Antibody swaps against an ANR family transcriptional regulator

An arginine stood out at this site, sitting where a loop runs into a helix, within reach of both antibody chains. It belongs to an ANR family transcriptional regulator from Pasteurellaceae. Every structure here, and every gain, loss or tie, was computed rather than measured.

Target sequence: MNDELAAISASYAQHNRYQHYAEKAVEAERKGNYKEAQDHWEVAKLSAKKTANRDWAEQRAEFCKRMHNKPF

Starting Fv: VH: QVQLVQSGAEVKKPGASVKVSCKASGYNFTKSLINWVRQAPGQGLEWMGEIHSLSDTAYYDEKFQGRVTMTRDTSISTAYMELSRLRSDDTAVYYCARVNLGDTDSLDYWGQGTTVTVSS VL: DIQMTQSPSFLSASVGDRVTITCRASQSIEINLAWYQQKPEKAPKRLIYKASNLQSGVPSRFSGSGSGTEFTLTISSLQPEDFATYYCQQDYGNSKTFGQGTKLEIK

A model of the two together, with the target as the first chain:
Amino acid sequence: MNDELAAISASYAQHNRYQHYAEKAVEAERKGNYKEAQDHWEVAKLSAKKTANRDWAEQRAEFCKRMHNKPF
Amino acid sequence: QVQLVQSGAEVKKPGASVKVSCKASGYNFTKSLINWVRQAPGQGLEWMGEIHSLSDTAYYDEKFQGRVTMTRDTSISTAYMELSRLRSDDTAVYYCARVNLGDTDSLDYWGQGTTVTVSS
Amino acid sequence: DIQMTQSPSFLSASVGDRVTITCRASQSIEINLAWYQQKPEKAPKRLIYKASNLQSGVPSRFSGSGSGTEFTLTISSLQPEDFATYYCQQDYGNSKTFGQGTKLEIK
Repeated sequence: MNDELAAISASYAQHNRYQHYAEKAVEAERKGNYKEAQDHWEVAKLSAKKTANRDWAEQRAEFCKRMHNKPF
Repeated sequence: QVQLVQSGAEVKKPGASVKVSCKASGYNFTKSLINWVRQAPGQGLEWMGEIHSLSDTAYYDEKFQGRVTMTRDTSISTAYMELSRLRSDDTAVYYCARVNLGDTDSLDYWGQGTTVTVSS
Repeated sequence: DIQMTQSPSFLSASVGDRVTITCRASQSIEINLAWYQQKPEKAPKRLIYKASNLQSGVPSRFSGSGSGTEFTLTISSLQPEDFATYYCQQDYGNSKTFGQGTKLEIK
């Protein structure tokens, strides 16, 4: 998790719903669990209020879908 | 054909914990969130939180943070809600309900409810 | 946290009447609103999602409208089986809060 996300997390007793699922998605990506990561990004997208966050979550969900489905 | 079947009624003393189960059938359990909603006698509906069916990722209403734990066992398509340090005002019917992952977070199928009574 | 306020809290009407129930959100929720019907001793049942989409199997006399902060549920011709409590719910925010409910009685 980058320093910006860590600072935001430290300022709250709990994450908002978007941040919560986005952080879980990033964690799943780091572990190579791309199906789980895709599913978490889909929930984050539903929670996104800003267009930039919604677009980002959608792009990451699509990336994770491609990584999960790689024929290699 | 989607069905959510909950565990039976519970009677508990203050300070105890209760764990309610919710068994899903008729759909791909891993493509859902299971939400928990309670209703005190004569009162309205109160959202408690959600558990992602594929992972152990849960998200709770702030009111229940620290007292509630939501889990699942994908091998038996079952979600669980455990509420600790029970008080008399936790007496309610507890419902599980499904979000079918897509473009809405609303609750399309509901379990039959589990009555939890907390009395001294 | 997003608060949902329904009006009226209690409504008495006759079979055949047109009934309107309103729900107000404390901030814009766009179209992220659902309506539920709950009969005594039963689980709630979703009627409407995303403000205006009718759930499959729900009679067409039910309709929903609104966006932003104000929403309505309309029953165009009340039937005896429509005696129930109706709840709105926002699914926009972090918590998915319900309105306090509207009890509908048949005269």

Numbering is sequential along each chain, with no antibody scheme. Antibody residues are marked heavy or light, and the rest are the target's. That arginine, Arg17, began with salt bridges to heavy Glu50 and heavy Asp105, while CDR-H2 lay across His20, Tyr21, Asp39 and His40. Each design was compared with its parent, the best sequence up to then.

The first design paired heavy Tyr59→Asn with light Asn94→Tyr. The CDR-H2 tyrosine lay against Asn16, Arg17, His20 and Tyr21, the CDR-L3 asparagine against Asn16 and Arg17, and both hydrogen-bonded to target backbone. Computed binding fell steeply. No reliable pose emerged, but losing both holds on one segment was a plausible cause.

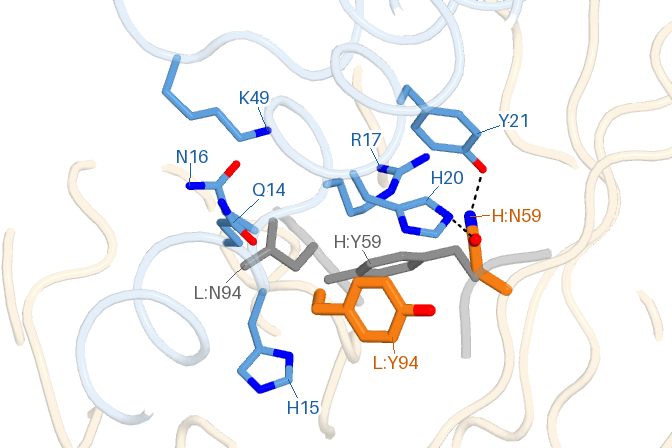
Heavy Tyr59→Asn and light Asn94→Tyr, old side chains gray and new orange, with target residues including Asn16, Arg17 and His20 in blue. Here and below, any dashes link polar atoms that lie close in one sampled model; the text goes by what most predictions agree on, which may be fewer bonds.

Heavy Glu50→Phe, heavy Tyr59→Ala and light Tyr92→Leu came next. Besides its salt bridge, the glutamate hydrogen-bonded to Tyr21, and light Tyr92 rested on Lys49. The set was predicted to destabilize the complex severely. Its geometry was uncertain, and the lost charge or either lost ring could have been responsible.

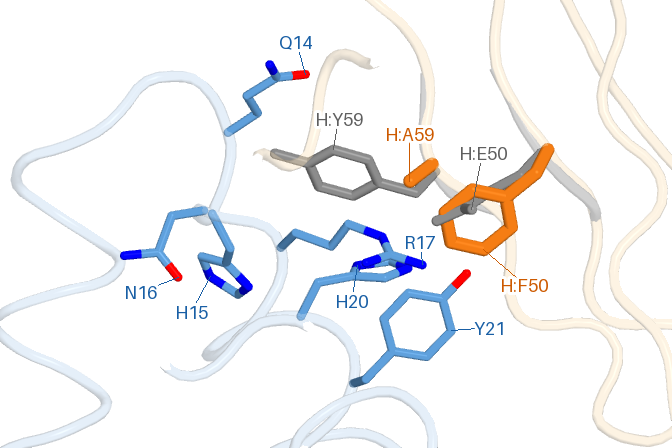
Heavy Tyr59→Ala and heavy Glu50→Phe, laid onto the parent's pose near Arg17, His20 and Tyr21.

Another design combined heavy Lys31→Gly, heavy Leu33→Trp and heavy Gly102→Arg. In CDR-H1, the lysine paired with Asp39 close to the like-charged Lys35, and the leucine touched Val43; the CDR-H3 glycine grazed Leu46. Computed binding held level, so the parent stayed. In a shifted pose, the tryptophan met Arg17, His20 and Tyr21, but heavy Glu50 let go of Tyr21. Gains and losses may have cancelled.

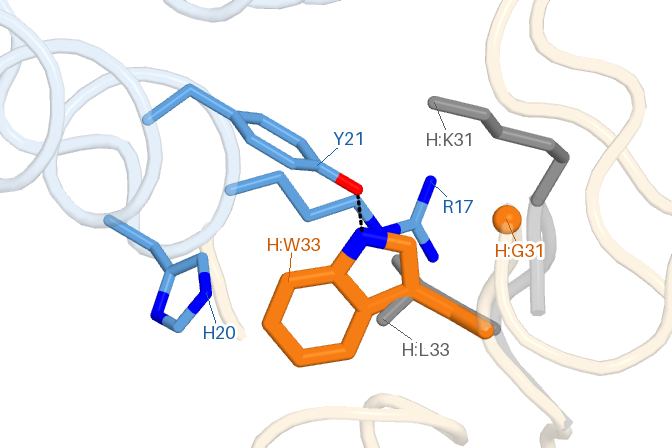
Heavy Leu33→Trp and heavy Lys31→Gly with Arg17, His20 and Tyr21, the parent laid onto the new pose.

Light Asn94→Tyr was then made alone, replacing the amide bonded to the Arg17 backbone. Computed binding went down. The model gave no dependable placement, though a bulky ring would probably struggle to reproduce that close contact.

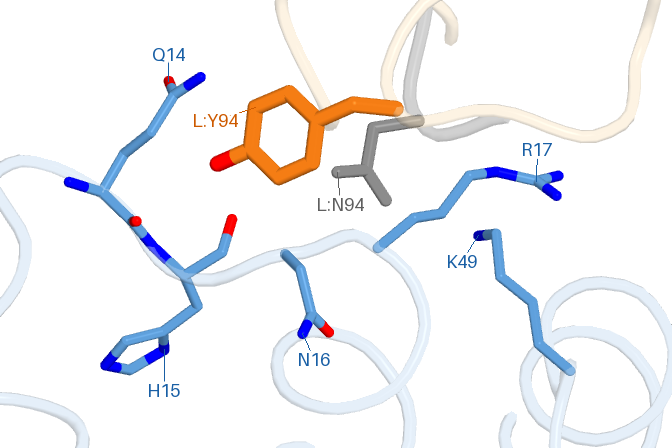
Light Asn94→Tyr, laid onto the parent's pose beside Asn16, Arg17 and Lys49.

Heavy Leu54→Phe changed a CDR-H2 contact with Lys35, and heavy Tyr59→Asn accompanied it at the Arg17 segment. Together they were predicted to destabilize the complex. With the pose unresolved, the missing tyrosine was a suspect, but the swaps could not be separated.

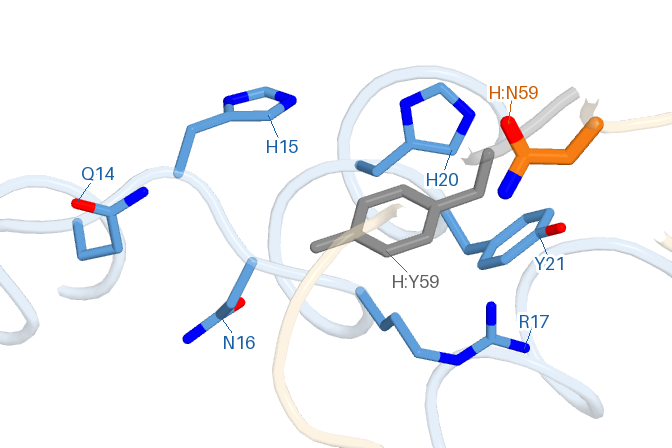
Heavy Tyr59→Asn among Asn16, Arg17, His20 and Tyr21.

Heavy His52→Lys, heavy Leu54→Tyr and light Asn94→Ser replaced side chains touching Asp39, Lys35 and Arg17, respectively. Computed binding dropped, and no clear arrangement was found. Serine may have been too short for the backbone bond, and a lysine near Asp39 did not rescue the combination.

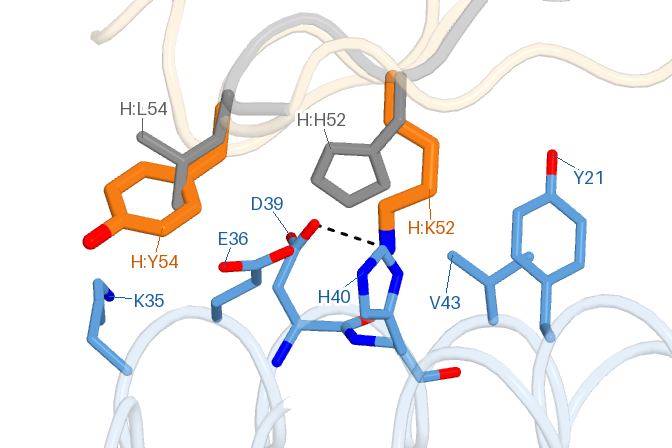
Heavy His52→Lys and heavy Leu54→Tyr near Lys35, Asp39 and His40.

Heavy Ser55→Leu and heavy Thr57→His were tried with light Asn94→Glu. Both CDR-H2 residues had hydrogen-bonded to His40, and the threonine also nestled against His20, Tyr21 and Lys24. The predicted destabilization was large. No trustworthy structure resulted, though crowding around His40 and loss of the asparagine were both reasonable explanations.

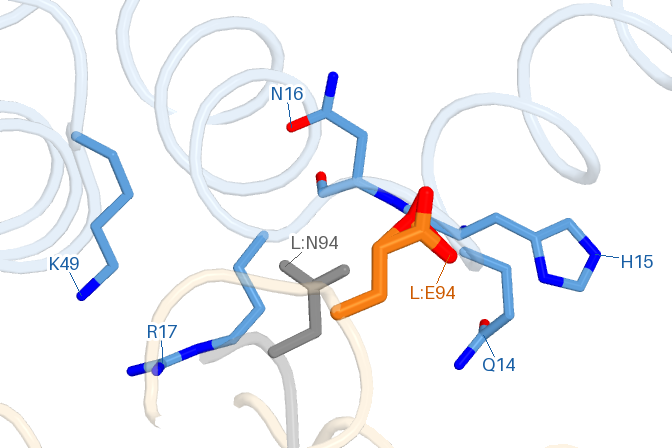
Light Asn94→Glu beside Asn16, Arg17 and Lys49.

Light Asn94→Leu put a nonpolar side chain of similar size where the amide met Asn16 and Arg17. Computed binding declined. The pose was uncertain, but alongside the tyrosine result this suggested that the position depended on hydrogen bonding with the proper reach.

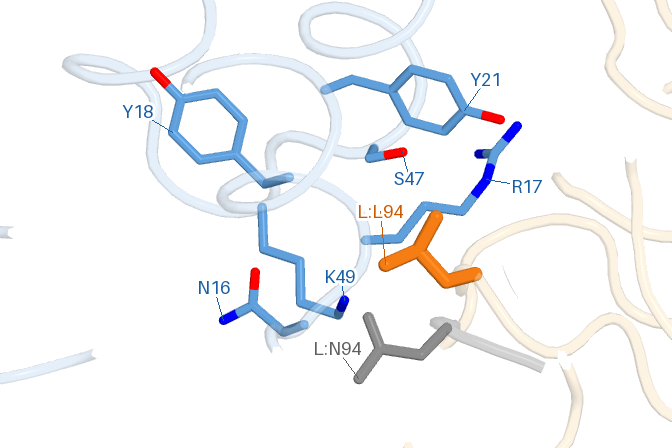
Light Asn94→Leu, laid onto the parent's pose near Asn16, Arg17 and Tyr21.

Heavy Tyr59→Trp and heavy Gly102→Tyr altered the ring bonded to the His15 and Arg17 backbone and the glycine near Leu46. Predicted stability was about unchanged, and neither was kept. Tryptophan preserved the packing without those bonds, while the new tyrosine bonded to Asp39 and touched Glu42. An aromatic face may suffice at heavy 59, unless the second swap masked a loss.

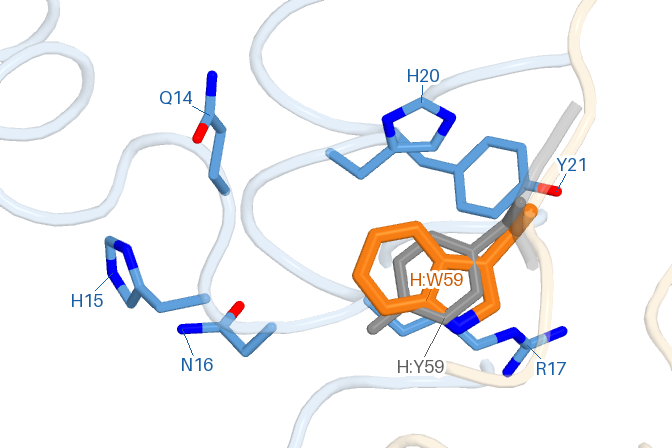
Heavy Tyr59→Trp against Asn16, Arg17, His20 and Tyr21.

Heavy Gly102→Met, by itself, extended the residue that skimmed Leu46. Computed binding stayed much the same, leaving the starting Fv as parent. Neighbouring heavy Leu101 picked up Val43, but the methionine found no lasting partner, which probably explained the tie.

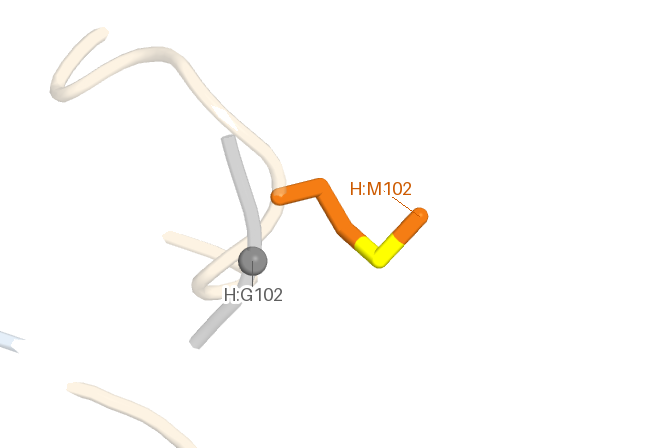
Heavy Gly102→Met, with no target residue near enough to draw.

Heavy His52→Leu and heavy Asp105→Leu removed a CDR-H2 histidine lying on Asp39 and a CDR-H3 aspartate that paired with Arg17 and touched Leu46. The pair was predicted to stabilize the complex, and this became the parent. The antibody shifted, with heavy Leu52 against Tyr21, Asp39 and His40, heavy Leu105 against Leu46 and Ser47, and heavy Ser53 bonding to Asp39. Better nonpolar packing apparently outweighed the salt bridge, though neither leucine was tested alone.

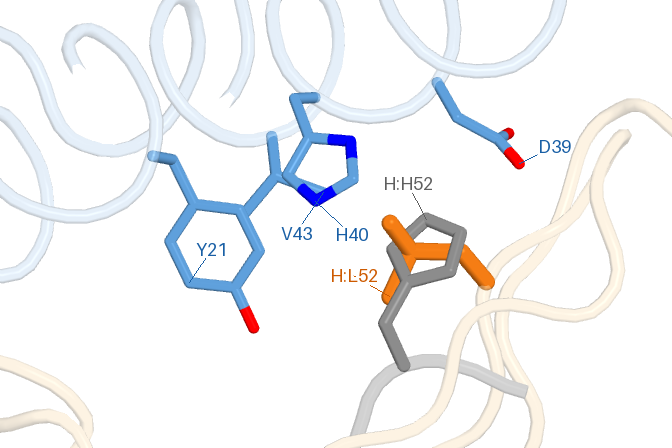
Heavy His52→Leu among Tyr21, Asp39, His40 and Val43.

Light Tyr92→Ile changed a CDR-L3 residue that now shared a main-chain hydrogen bond with Arg17. Computed binding went down. Isoleucine still bonded through its backbone and leaned on Arg17, but light Asn94 lost its own backbone bond to Arg17 and its contact with His20. The cost seemed to fall on the neighbour.

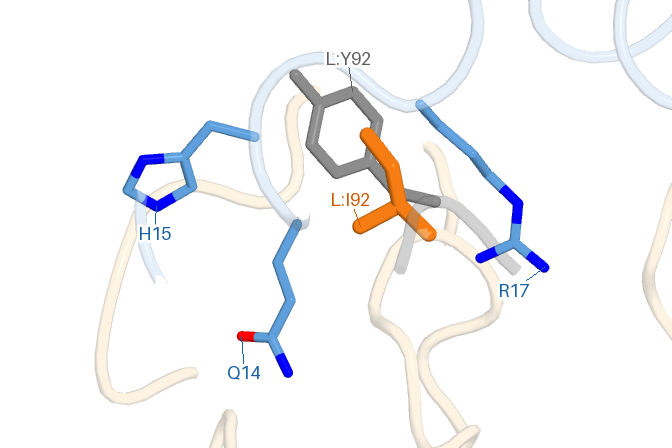
Light Tyr92→Ile with Gln14, His15 and Arg17.

Heavy Leu101→Gln replaced a CDR-H3 leucine resting on Glu42. This swap was predicted to destabilize the complex. No firm pose was available, but a polar amide may have been a poor cover for a helix face bearing Val43 and Leu46.

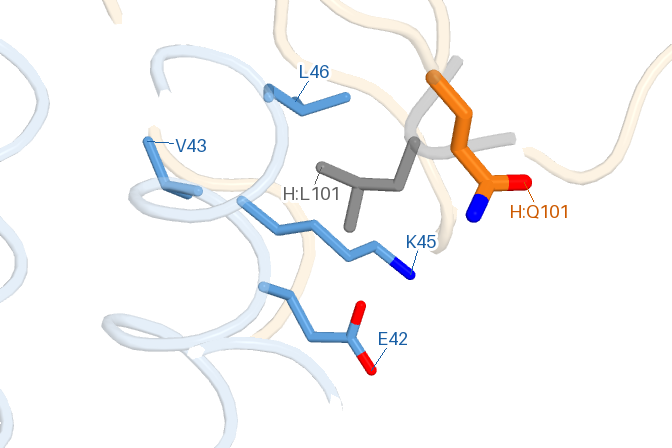
Heavy Leu101→Gln near Glu42, Val43, Lys45 and Leu46.

Heavy Leu101→Trp put a broad ring at the same Glu42 contact. Computed binding rose, and the swap was carried forward. Tryptophan stayed on Glu42, and heavy Leu105 gained Arg17 and Tyr21, although heavy Tyr59 lost Tyr21 and light Asn94 lost His20. A larger nonpolar surface probably seated CDR-H3 better.

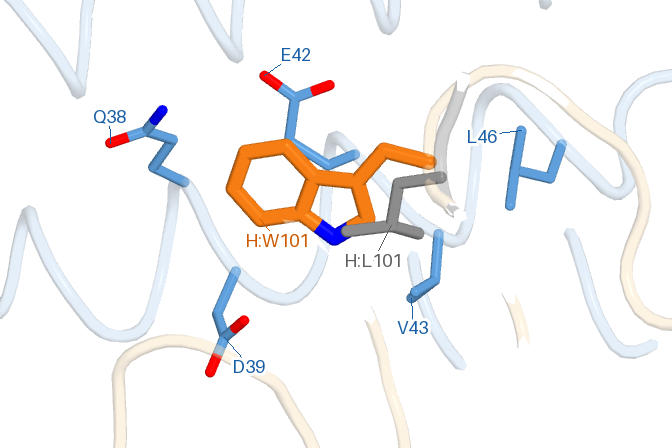
Heavy Leu101→Trp beside Asp39, Glu42, Val43 and Leu46.

Heavy Tyr59→Gln and light Tyr92→Asp followed. In this parent, the heavy tyrosine touched His20, Lys24 and His40, and the light one His15, Asn16 and Arg17. Computed binding dropped sharply, with no settled pose. Trading two rings for smaller polar groups likely removed too much packing.

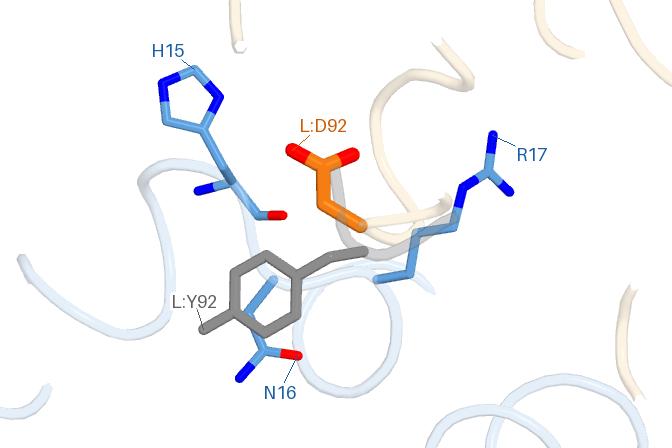
Light Tyr92→Asp, laid onto the parent's pose by His15, Asn16 and Arg17.

Heavy Glu50→Asn was paired with heavy Asp103→Glu. The original glutamate held Arg17 and Tyr21, whereas the CDR-H3 aspartate only brushed Leu46. Strong destabilization was predicted. The antibody could not be placed reliably; shortening and neutralizing heavy 50 seemed the likelier cause, though it was not isolated.

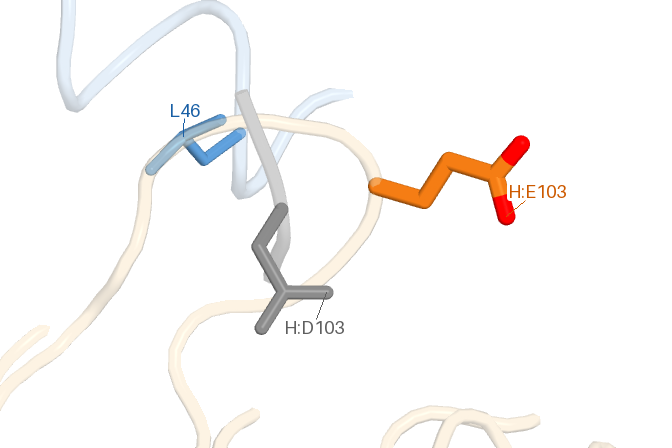
Heavy Asp103→Glu, laid onto the parent's pose near Leu46.

Heavy Leu54→Asn, light Gln27→Asn and light Tyr92→Gln were made together. The leucine lay along Lys35, Gln38 and Asp39, the CDR-L1 glutamine bonded to His15, and the tyrosine covered His15 and Asn16. Computed binding went up greatly, and all three were kept. The pose moved again: heavy Asn54 hydrogen-bonded to Asp39, light Gln92 reached Lys49, and light Asn27 had no consistent partner. Heavy Leu52 and heavy Thr57 gained packing on Tyr21, so the benefit may have come from reseating the whole interface.

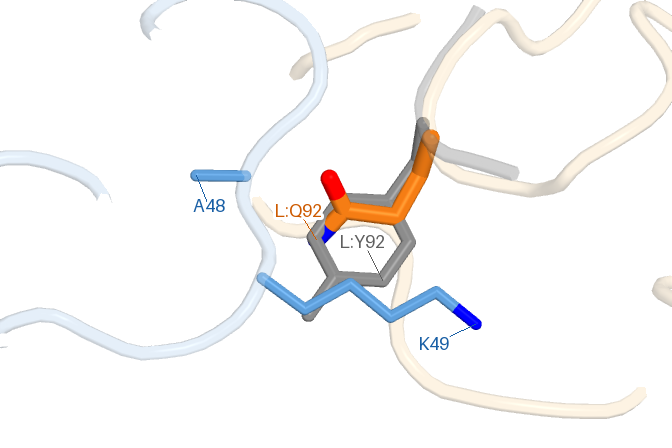
Light Tyr92→Gln near Ala48 and Lys49, the parent laid onto the new pose.

That design was the best of the series, with a confidently modelled interface and computed binding far above the start. It carried heavy Leu52, Asn54, Trp101 and Leu105, together with light Asn27 and Gln92.

Final Fv: VH: QVQLVQSGAEVKKPGASVKVSCKASGYNFTKSLINWVRQAPGQGLEWMGEILSNSDTAYYDEKFQGRVTMTRDTSISTAYMELSRLRSDDTAVYYCARVNWGDTLSLDYWGQGTTVTVSS VL: DIQMTQSPSFLSASVGDRVTITCRASNSIEINLAWYQQKPEKAPKRLIYKASNLQSGVPSRFSGSGSGTEFTLTISSLQPEDFATYYCQQDQGNSKTFGQGTKLEIK

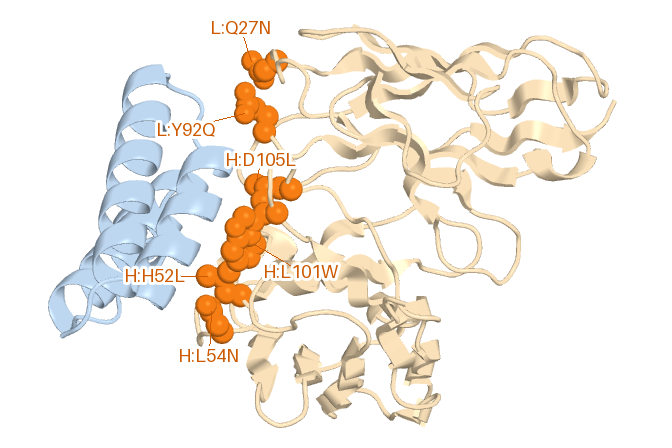
The whole final complex, target pale blue and antibody pale orange, with side chains that differ from the start as orange spheres.

The predictions favored, first, a hold on the segment around Arg17. That meant an aromatic ring at heavy 59 and asparagine at light 94, bonding to target backbone. Glutamate at heavy 50 remained in every parent, although in the final model it bonded to Tyr21 without the Arg17 salt bridge.

Along the helices, they favored nonpolar packing edged with small hydrogen-bonding groups. Tryptophan at heavy 101, finally spanning Asp39, Glu42, Val43 and Leu46, was the only gain traced to a single swap. The best model also placed heavy Leu52 on Tyr21 and His40 and heavy Leu105 on Leu46, with heavy Thr57 bonding to His40 and heavy Asn54 to Asp39.

They disfavored tyrosine or leucine at light 94, glutamine at heavy 101 and isoleucine at light 92. On the weaker evidence of combined swaps, they also argued against removing the ring at heavy 59 or the acid at heavy 50, and against adding bulk at heavy 54, 55 and 57.